A valine on one strand of the target, a DUF3846 domain-containing protein, offers its backbone for pairing with the short strand of a 76-residue minibinder. Beyond it, a target helix and nearby loops present largely hydrophobic side chains to the binder's four helices.

Target sequence: MALHIRTNLQTTIVNQTTNPDYFYAEDAEDGDIGMTLPAMQKLVGGFIETVRLAKPVVVEKVSYAWLVINEEGKLSGLAFNAIATKLAKLDNSIGISDVIVGDALLLEHGEIN

Starting binder: STILVDRPLLLEHAKVATEFMADPNYAKIREEFARSIAKAKTPEEQQKAVDDALNKIKEKDPELSYIIYMMFFHPQ

Backbone model:
């Protein structure tokens, strides 16, 4: 399960039921599990950076282990993402003056290769 | 340990922070903070830059200053 966190503060659950083409098939071989790289890039709008959260983040009873952001979001002038910024601040994943820009993803454990 | 997210409160504060980041009335305060934090060499200098920015916001809008503290600077 994934949570798509938009800069307009909308959040959307994304999973194999809602978007089956965003995930590897359950019968995929050899470590092909979770959300595909093209799907992550589409949802964040570019190349990705993945952050293993030091602490699991629980939103509406779902535990997320990964934060995925746009690797070049600041260089591309993407909009501020307040929700993703707060989550990264709570996890101590970014510095005191740093922020997250662009759309972001939370991913459950095992939803990323 | 686990970070539990109160979604309604987070959304309320996130809207305020988003508006603050786009608000030209606070642009000078944001620019001064960025310069001060870039020069800070110690945790004490970093905290002073944070406190100075929050105090300047507080002079205009105390509730906004609290929300900015909670969104960007509150330790967990």
């Amino acid at each position: 399960m994934a949570l798509h966190i938009r800069t307009n503060l909308q959040t959307t659950i994304v999973n194999q039921t809602t978007n089956p083409d965003y995930f590897y098939a359950e019968d995929a071989e050899d470590g092909d599990i979770g959300m595909t790289l093209p799907a992550m890039q589409k949802l964040v709008g570019g190349f990705i950076e993945t952050v293993r959260l030091a602490k699991p983040v629980v939103v509406e009873k779902v535990s997320y282990a990964w934060l995925v952001i746009n690797e070049e979001g600041k260089l591309s002038g993407l909009a501020f993402n307040a929700i993703a910024t707060k989550l990264a601040k709570l996890d101590n994943s970014i510095g005191i003056s740093d922020v997250i820009v662009g759309d972001a993803l939370l991913l459950e454990h095992g939803e990323i290769n | 340990s686990t970070i539990l997210v109160d979604r309604p409160l987070l959304l309320e504060h996130a809207k305020v922070a988003t508006e603050f980041m786009a608000d030209p009335n606070y642009a000078k305060i944001r620019e001064e903070f960025a310069r001060s934090i870039a020069k800070a060499k110690t945790p004490e200098e970093q905290q002073k830059a944070v406190d100075d920015a929050l105090n300047k916001i507080k002079e205009k809008d105390p509730e906004l200053s609290y929300i900015i503290y909670m969104m960007f600077f509150h330790p967990q």

All structures here are modeled, and every verdict on binding is computed from the modeled interface rather than measured. Each step mutates the template, meaning the best binder so far.

The first step, Ala17 to Leu, is predicted to be strongly deleterious. In helix 1, alanine grazes target Phe80 and Ala82. Leucine rests against Phe80, but binder Met71 loses target Ala82 and binder Gln46 loses target Ile96, suggesting that the added bulk shifts neighboring helices.

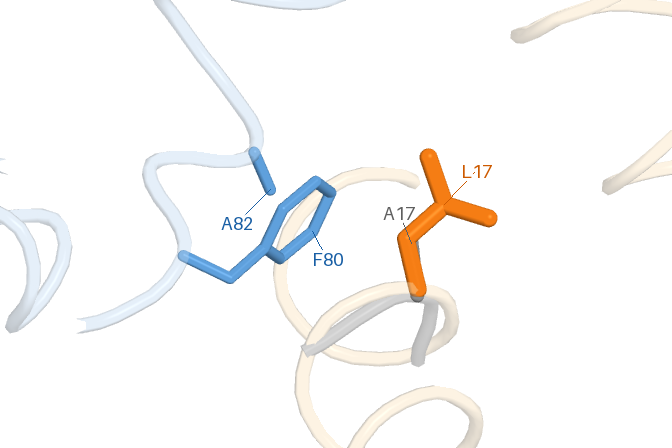
Ala17 to Leu beside target Phe80 and Ala82, with the old side chain gray, the new one orange and target residues blue. Only one of the repeated predictions is pictured each time, with dashes for its possible hydrogen bonds; the text counts only contacts that most of the models share.

Val50 to Arg with Phe73 to Met is far inferior by the score. The original residues, in helices 3 and 4, both lie against target Ile96. Arginine hardly reaches it and methionine makes no lasting contact, so lost hydrophobic cover is a likely cause.

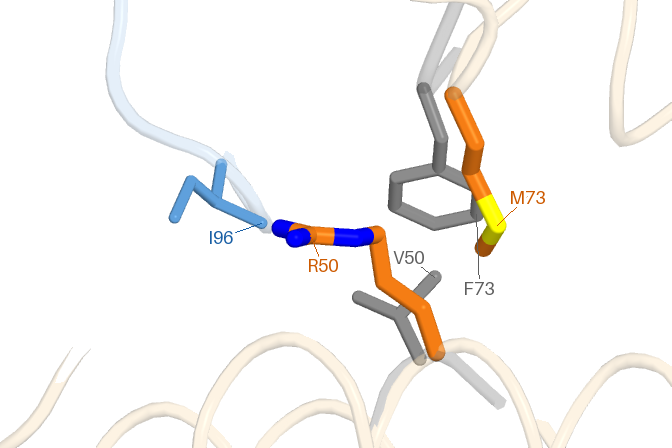
Val50 to Arg and Phe73 to Met, with target Ile96.

Pro75 to Asn is favored by the calculation and enters the template. Proline in the C-terminal loop has no stable target contact, whereas asparagine meets target Leu90, and binder Phe72 gains a backbone hydrogen bond to target Lys89. Removing proline's backbone constraint may let the tail settle against the target helix.

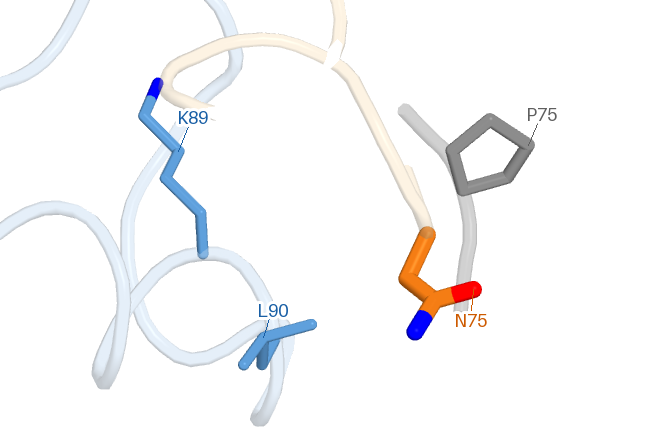
Pro75 to Asn, with target Lys89 and Leu90.

With Thr2 to Asn, predicted binding is essentially unchanged, and threonine stays. Either residue in this N-terminal loop touches target Val58. Among other shifts, binder Asn75 gains a hydrogen bond to target Asn92 while both contacts won in the previous step disappear, so neither seems indispensable.

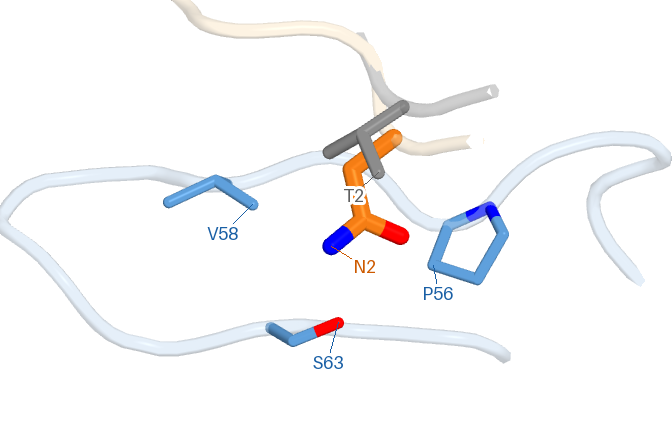
Thr2 to Asn, with target Pro56, Val58 and Ser63.

Ser1 to Asn with Val50 to Tyr is strongly disfavored. Binder position 1 only skims target Lys55 and Pro56 in either form. Tyrosine still meets target Ile96, but binder Asn75 leaves target Leu90. The ring may be too large for valine's place, though its effect is not isolated.

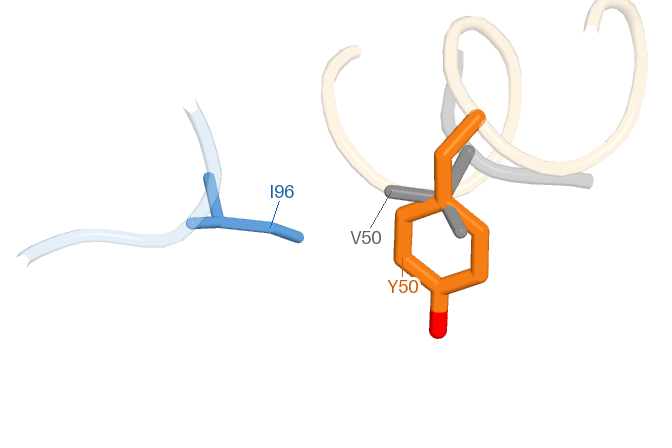
Val50 to Tyr, with target Ile96.

Leu11 to Ala with Phe33 to Ile sharply reduces predicted binding. Helix 1 loses leucine's light contact with target Leu9 and Ile83, and helix 2 loses phenylalanine's contact with target Ser97. Both replacements are smaller and may leave gaps at the interface or within the binder.

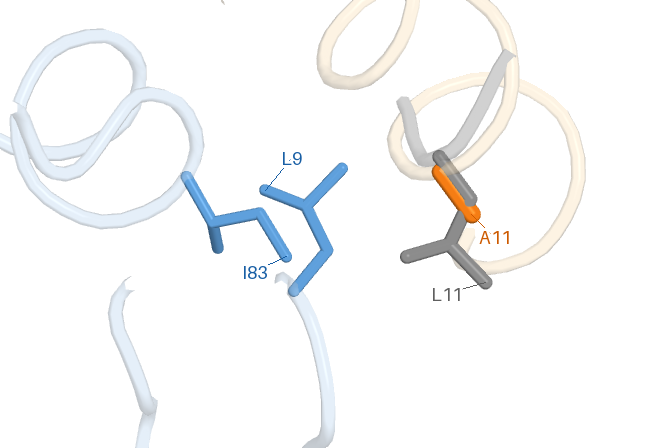
Leu11 to Ala, with target Leu9 and Ile83.

Arg7 to Leu with Lys60 to Arg is predicted to be beneficial, and both mutations join the template. In helix 1, Arg7 forms a hydrogen bond to target Thr11 and a salt bridge with target Glu60. Leucine gives these up and lies against target Val59 and Glu60. Nonpolar packing may be worth more here than polar pairs that compete with water. Binder position 60, in helix 3, has no steady target contact either way, but an indirect contribution cannot be excluded.

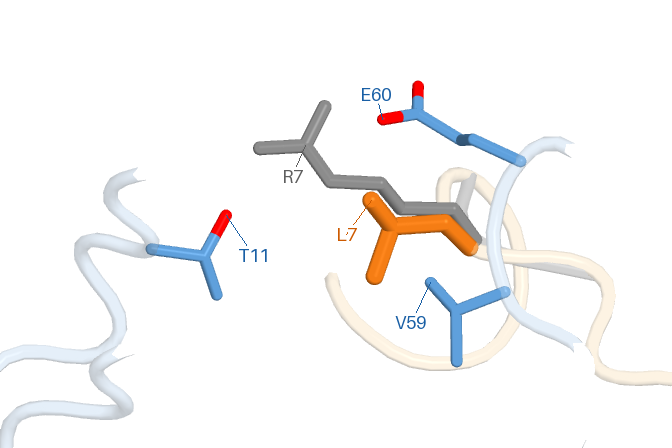
Arg7 to Leu, with target Thr11, Val59 and Glu60.

Ile3 to Gln with Gln76 to Met is neutral by the score and is not kept. On the binder strand, glutamine loses target Leu90 but preserves the backbone hydrogen bonds to target Pro56 and Val58. The terminal methionine trades hydrogen bonds to target Lys55 and Leu90 for contact with Ile96, so gains and losses may cancel.

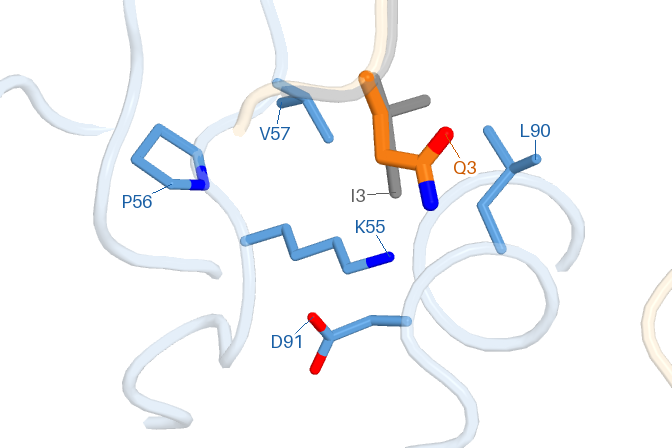
Ile3 to Gln, with target Lys55, Pro56, Val57, Leu90 and Asp91.

Thr2 to Asn, tried on the current template, is again predicted to be neutral and is left out. Its contact moves from target Pro56 to Val58, apparently an even exchange.

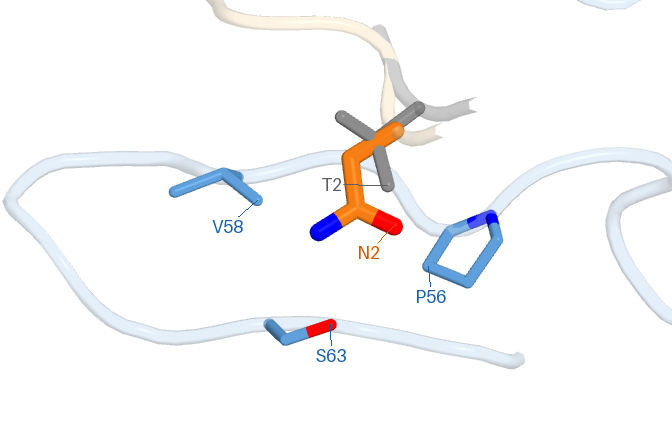
Thr2 to Asn, near target Pro56, Val58 and Ser63.

Met71 to Ile leaves predicted binding about the same, so methionine remains. This helix 4 position keeps target Lys86 and releases Ala82, which suggests that the latter contact adds little.

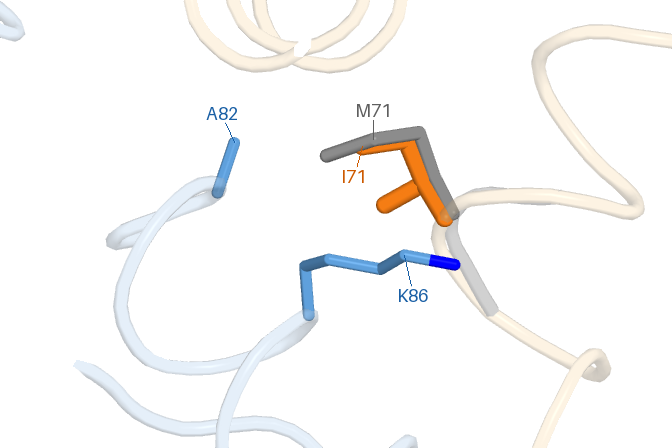
Met71 to Ile, with target Ala82 and Lys86.

Leu10 to Phe with Phe73 to Met is heavily disfavored by the calculation. In helix 1, the new ring keeps target Lys86 but exchanges Ile83 for Leu87 and Leu90, and binder Leu11 also loses Ile83. Methionine retains target Ile96 this time. The ring may displace helix 1, but Phe73 to Met has now appeared in two large predicted losses and could also be responsible.

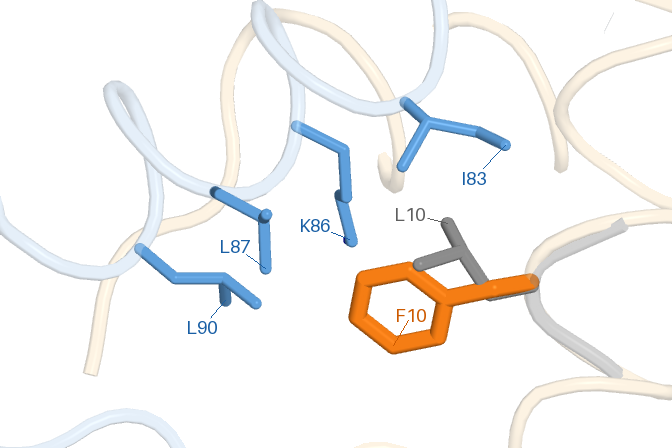
Leu10 to Phe, with target Ile83, Lys86, Leu87 and Leu90.

Lys56 to Gln makes no appreciable difference to the score, and the template stands. Neither side chain at this helix 3 position engages the target.

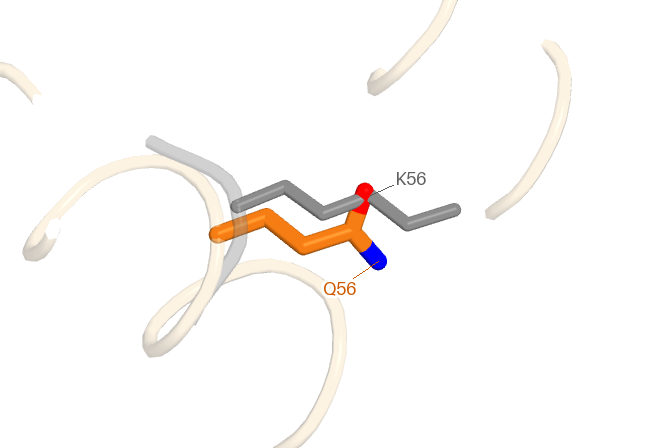
Lys56 to Gln, with no target residue near enough to draw.

Ser1 to Ala with Val5 to Ile is predicted to be neutral and is not adopted. Alanine settles against target Lys55. On the binder strand, isoleucine keeps valine's backbone bond to target Val58 and contact with Val59, and adds Val57 and Leu87. There seems to be room for the extra carbon, but no evident reward.

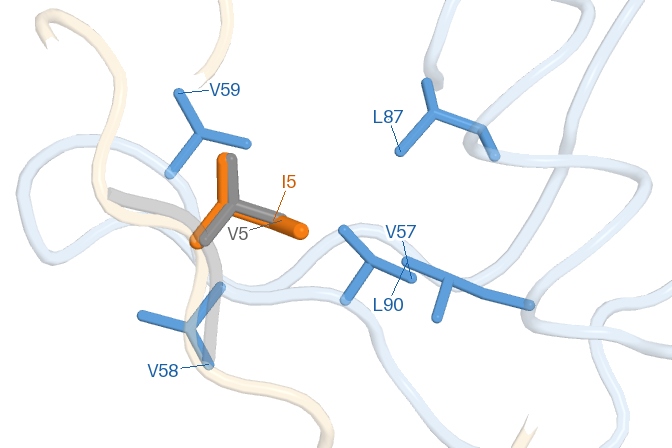
Val5 to Ile, with target Val57, Val58, Val59, Leu87 and Leu90.

After Met21 to Ser with Met71 to Tyr, predicted binding is greatly reduced. Serine in helix 1 still touches target Phe80, and tyrosine still touches target Ala82 and Lys86, so the direct contacts explain little. Elsewhere, binder Leu7, Gln46 and Phe72 lose target Glu60, Ile96 and Thr85, respectively. Thinner cover of Phe80 or crowding by tyrosine could be the cause.

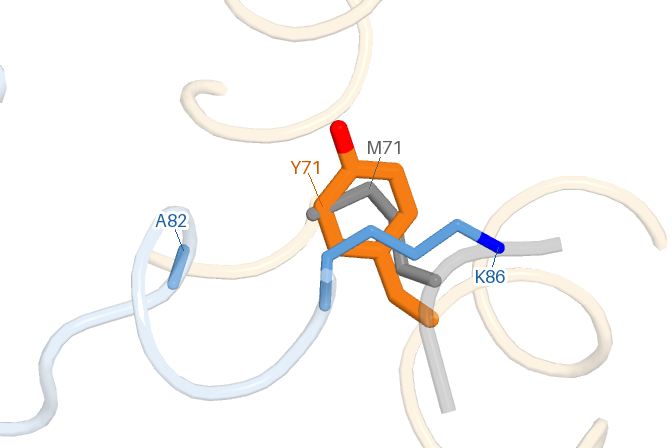
Met71 to Tyr, with target Ala82 and Lys86.

Met70 to Glu is neither favored nor disfavored, and is not carried forward. This helix 4 position makes a backbone hydrogen bond to target Lys86 with either side chain, and the new negative charge forms no modeled salt bridge.

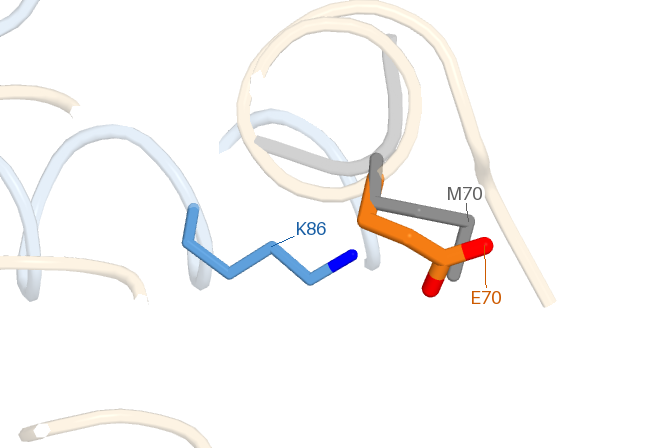
Met70 to Glu, with target Lys86.

Ile3 to Phe with Ala14 to Met is markedly inferior by the score. Phenylalanine preserves isoleucine's strand contacts, while methionine in helix 1 extends alanine's contact with target Leu9 to Ala82 and Ile83. However, binder Val5, Leu7 and Leu10 lose target Val59, Glu60 and Ile83, respectively, as though the added bulk pries neighboring contacts apart.

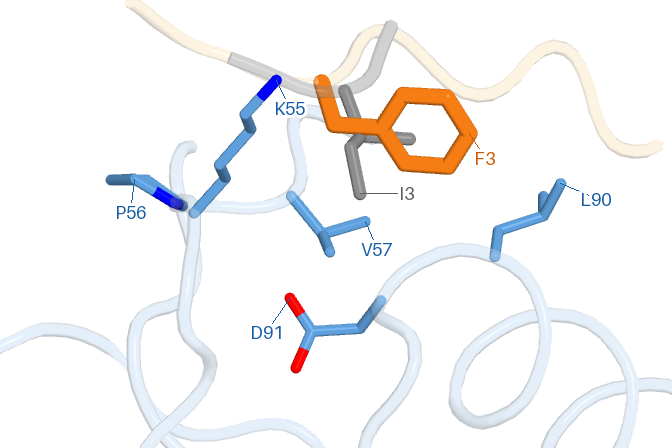
Ile3 to Phe, with target Lys55, Pro56, Val57, Leu90 and Asp91.

The best design overall carries Arg7 to Leu, Lys60 to Arg and Pro75 to Asn. Its predicted binding is improved over the start, and its interface is modeled with confidence.

Final binder: STILVDLPLLLEHAKVATEFMADPNYAKIREEFARSIAKAKTPEEQQKAVDDALNKIKERDPELSYIIYMMFFHNQ

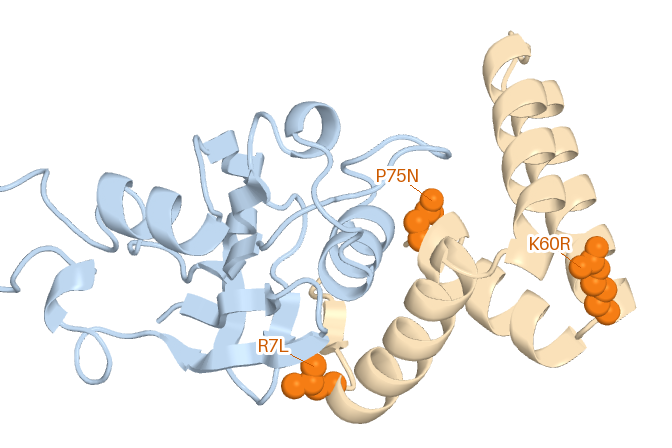
The final complex, with the target pale blue, the binder pale orange and side chains that differ from the start as orange spheres.

The predictions favor a binder strand whose positions 3 and 5 pair through the backbone with target Pro56 and Val58, with some freedom in their side chains. Helix 1 suits moderate hydrophobic residues: Leu7 against target Val59, Leu10 and Leu11 against target Ile83, and Met21 against target Phe80, with small alanines at 14 and 17. Binder Val50 and Phe73 cover target Ile96, binder Phe33 meets target Ser97, and binder Phe72, never varied, spans target Phe80, Thr85 and Val99. Binder position 71 accepts methionine or isoleucine, and 75 prefers asparagine to proline, while the mutations tried at 2, 56 and 70 matter little.

The calculation argues against leucine at binder position 17. Less certainly, because the evidence comes from paired mutations, it disfavors bulkier residues at 10, 14, 50 and 71, an aromatic ring at 3, and smaller residues at 11, 21, 33 and 73. Across the site, it appears to reward nonpolar side chains that fit without displacing their neighbors.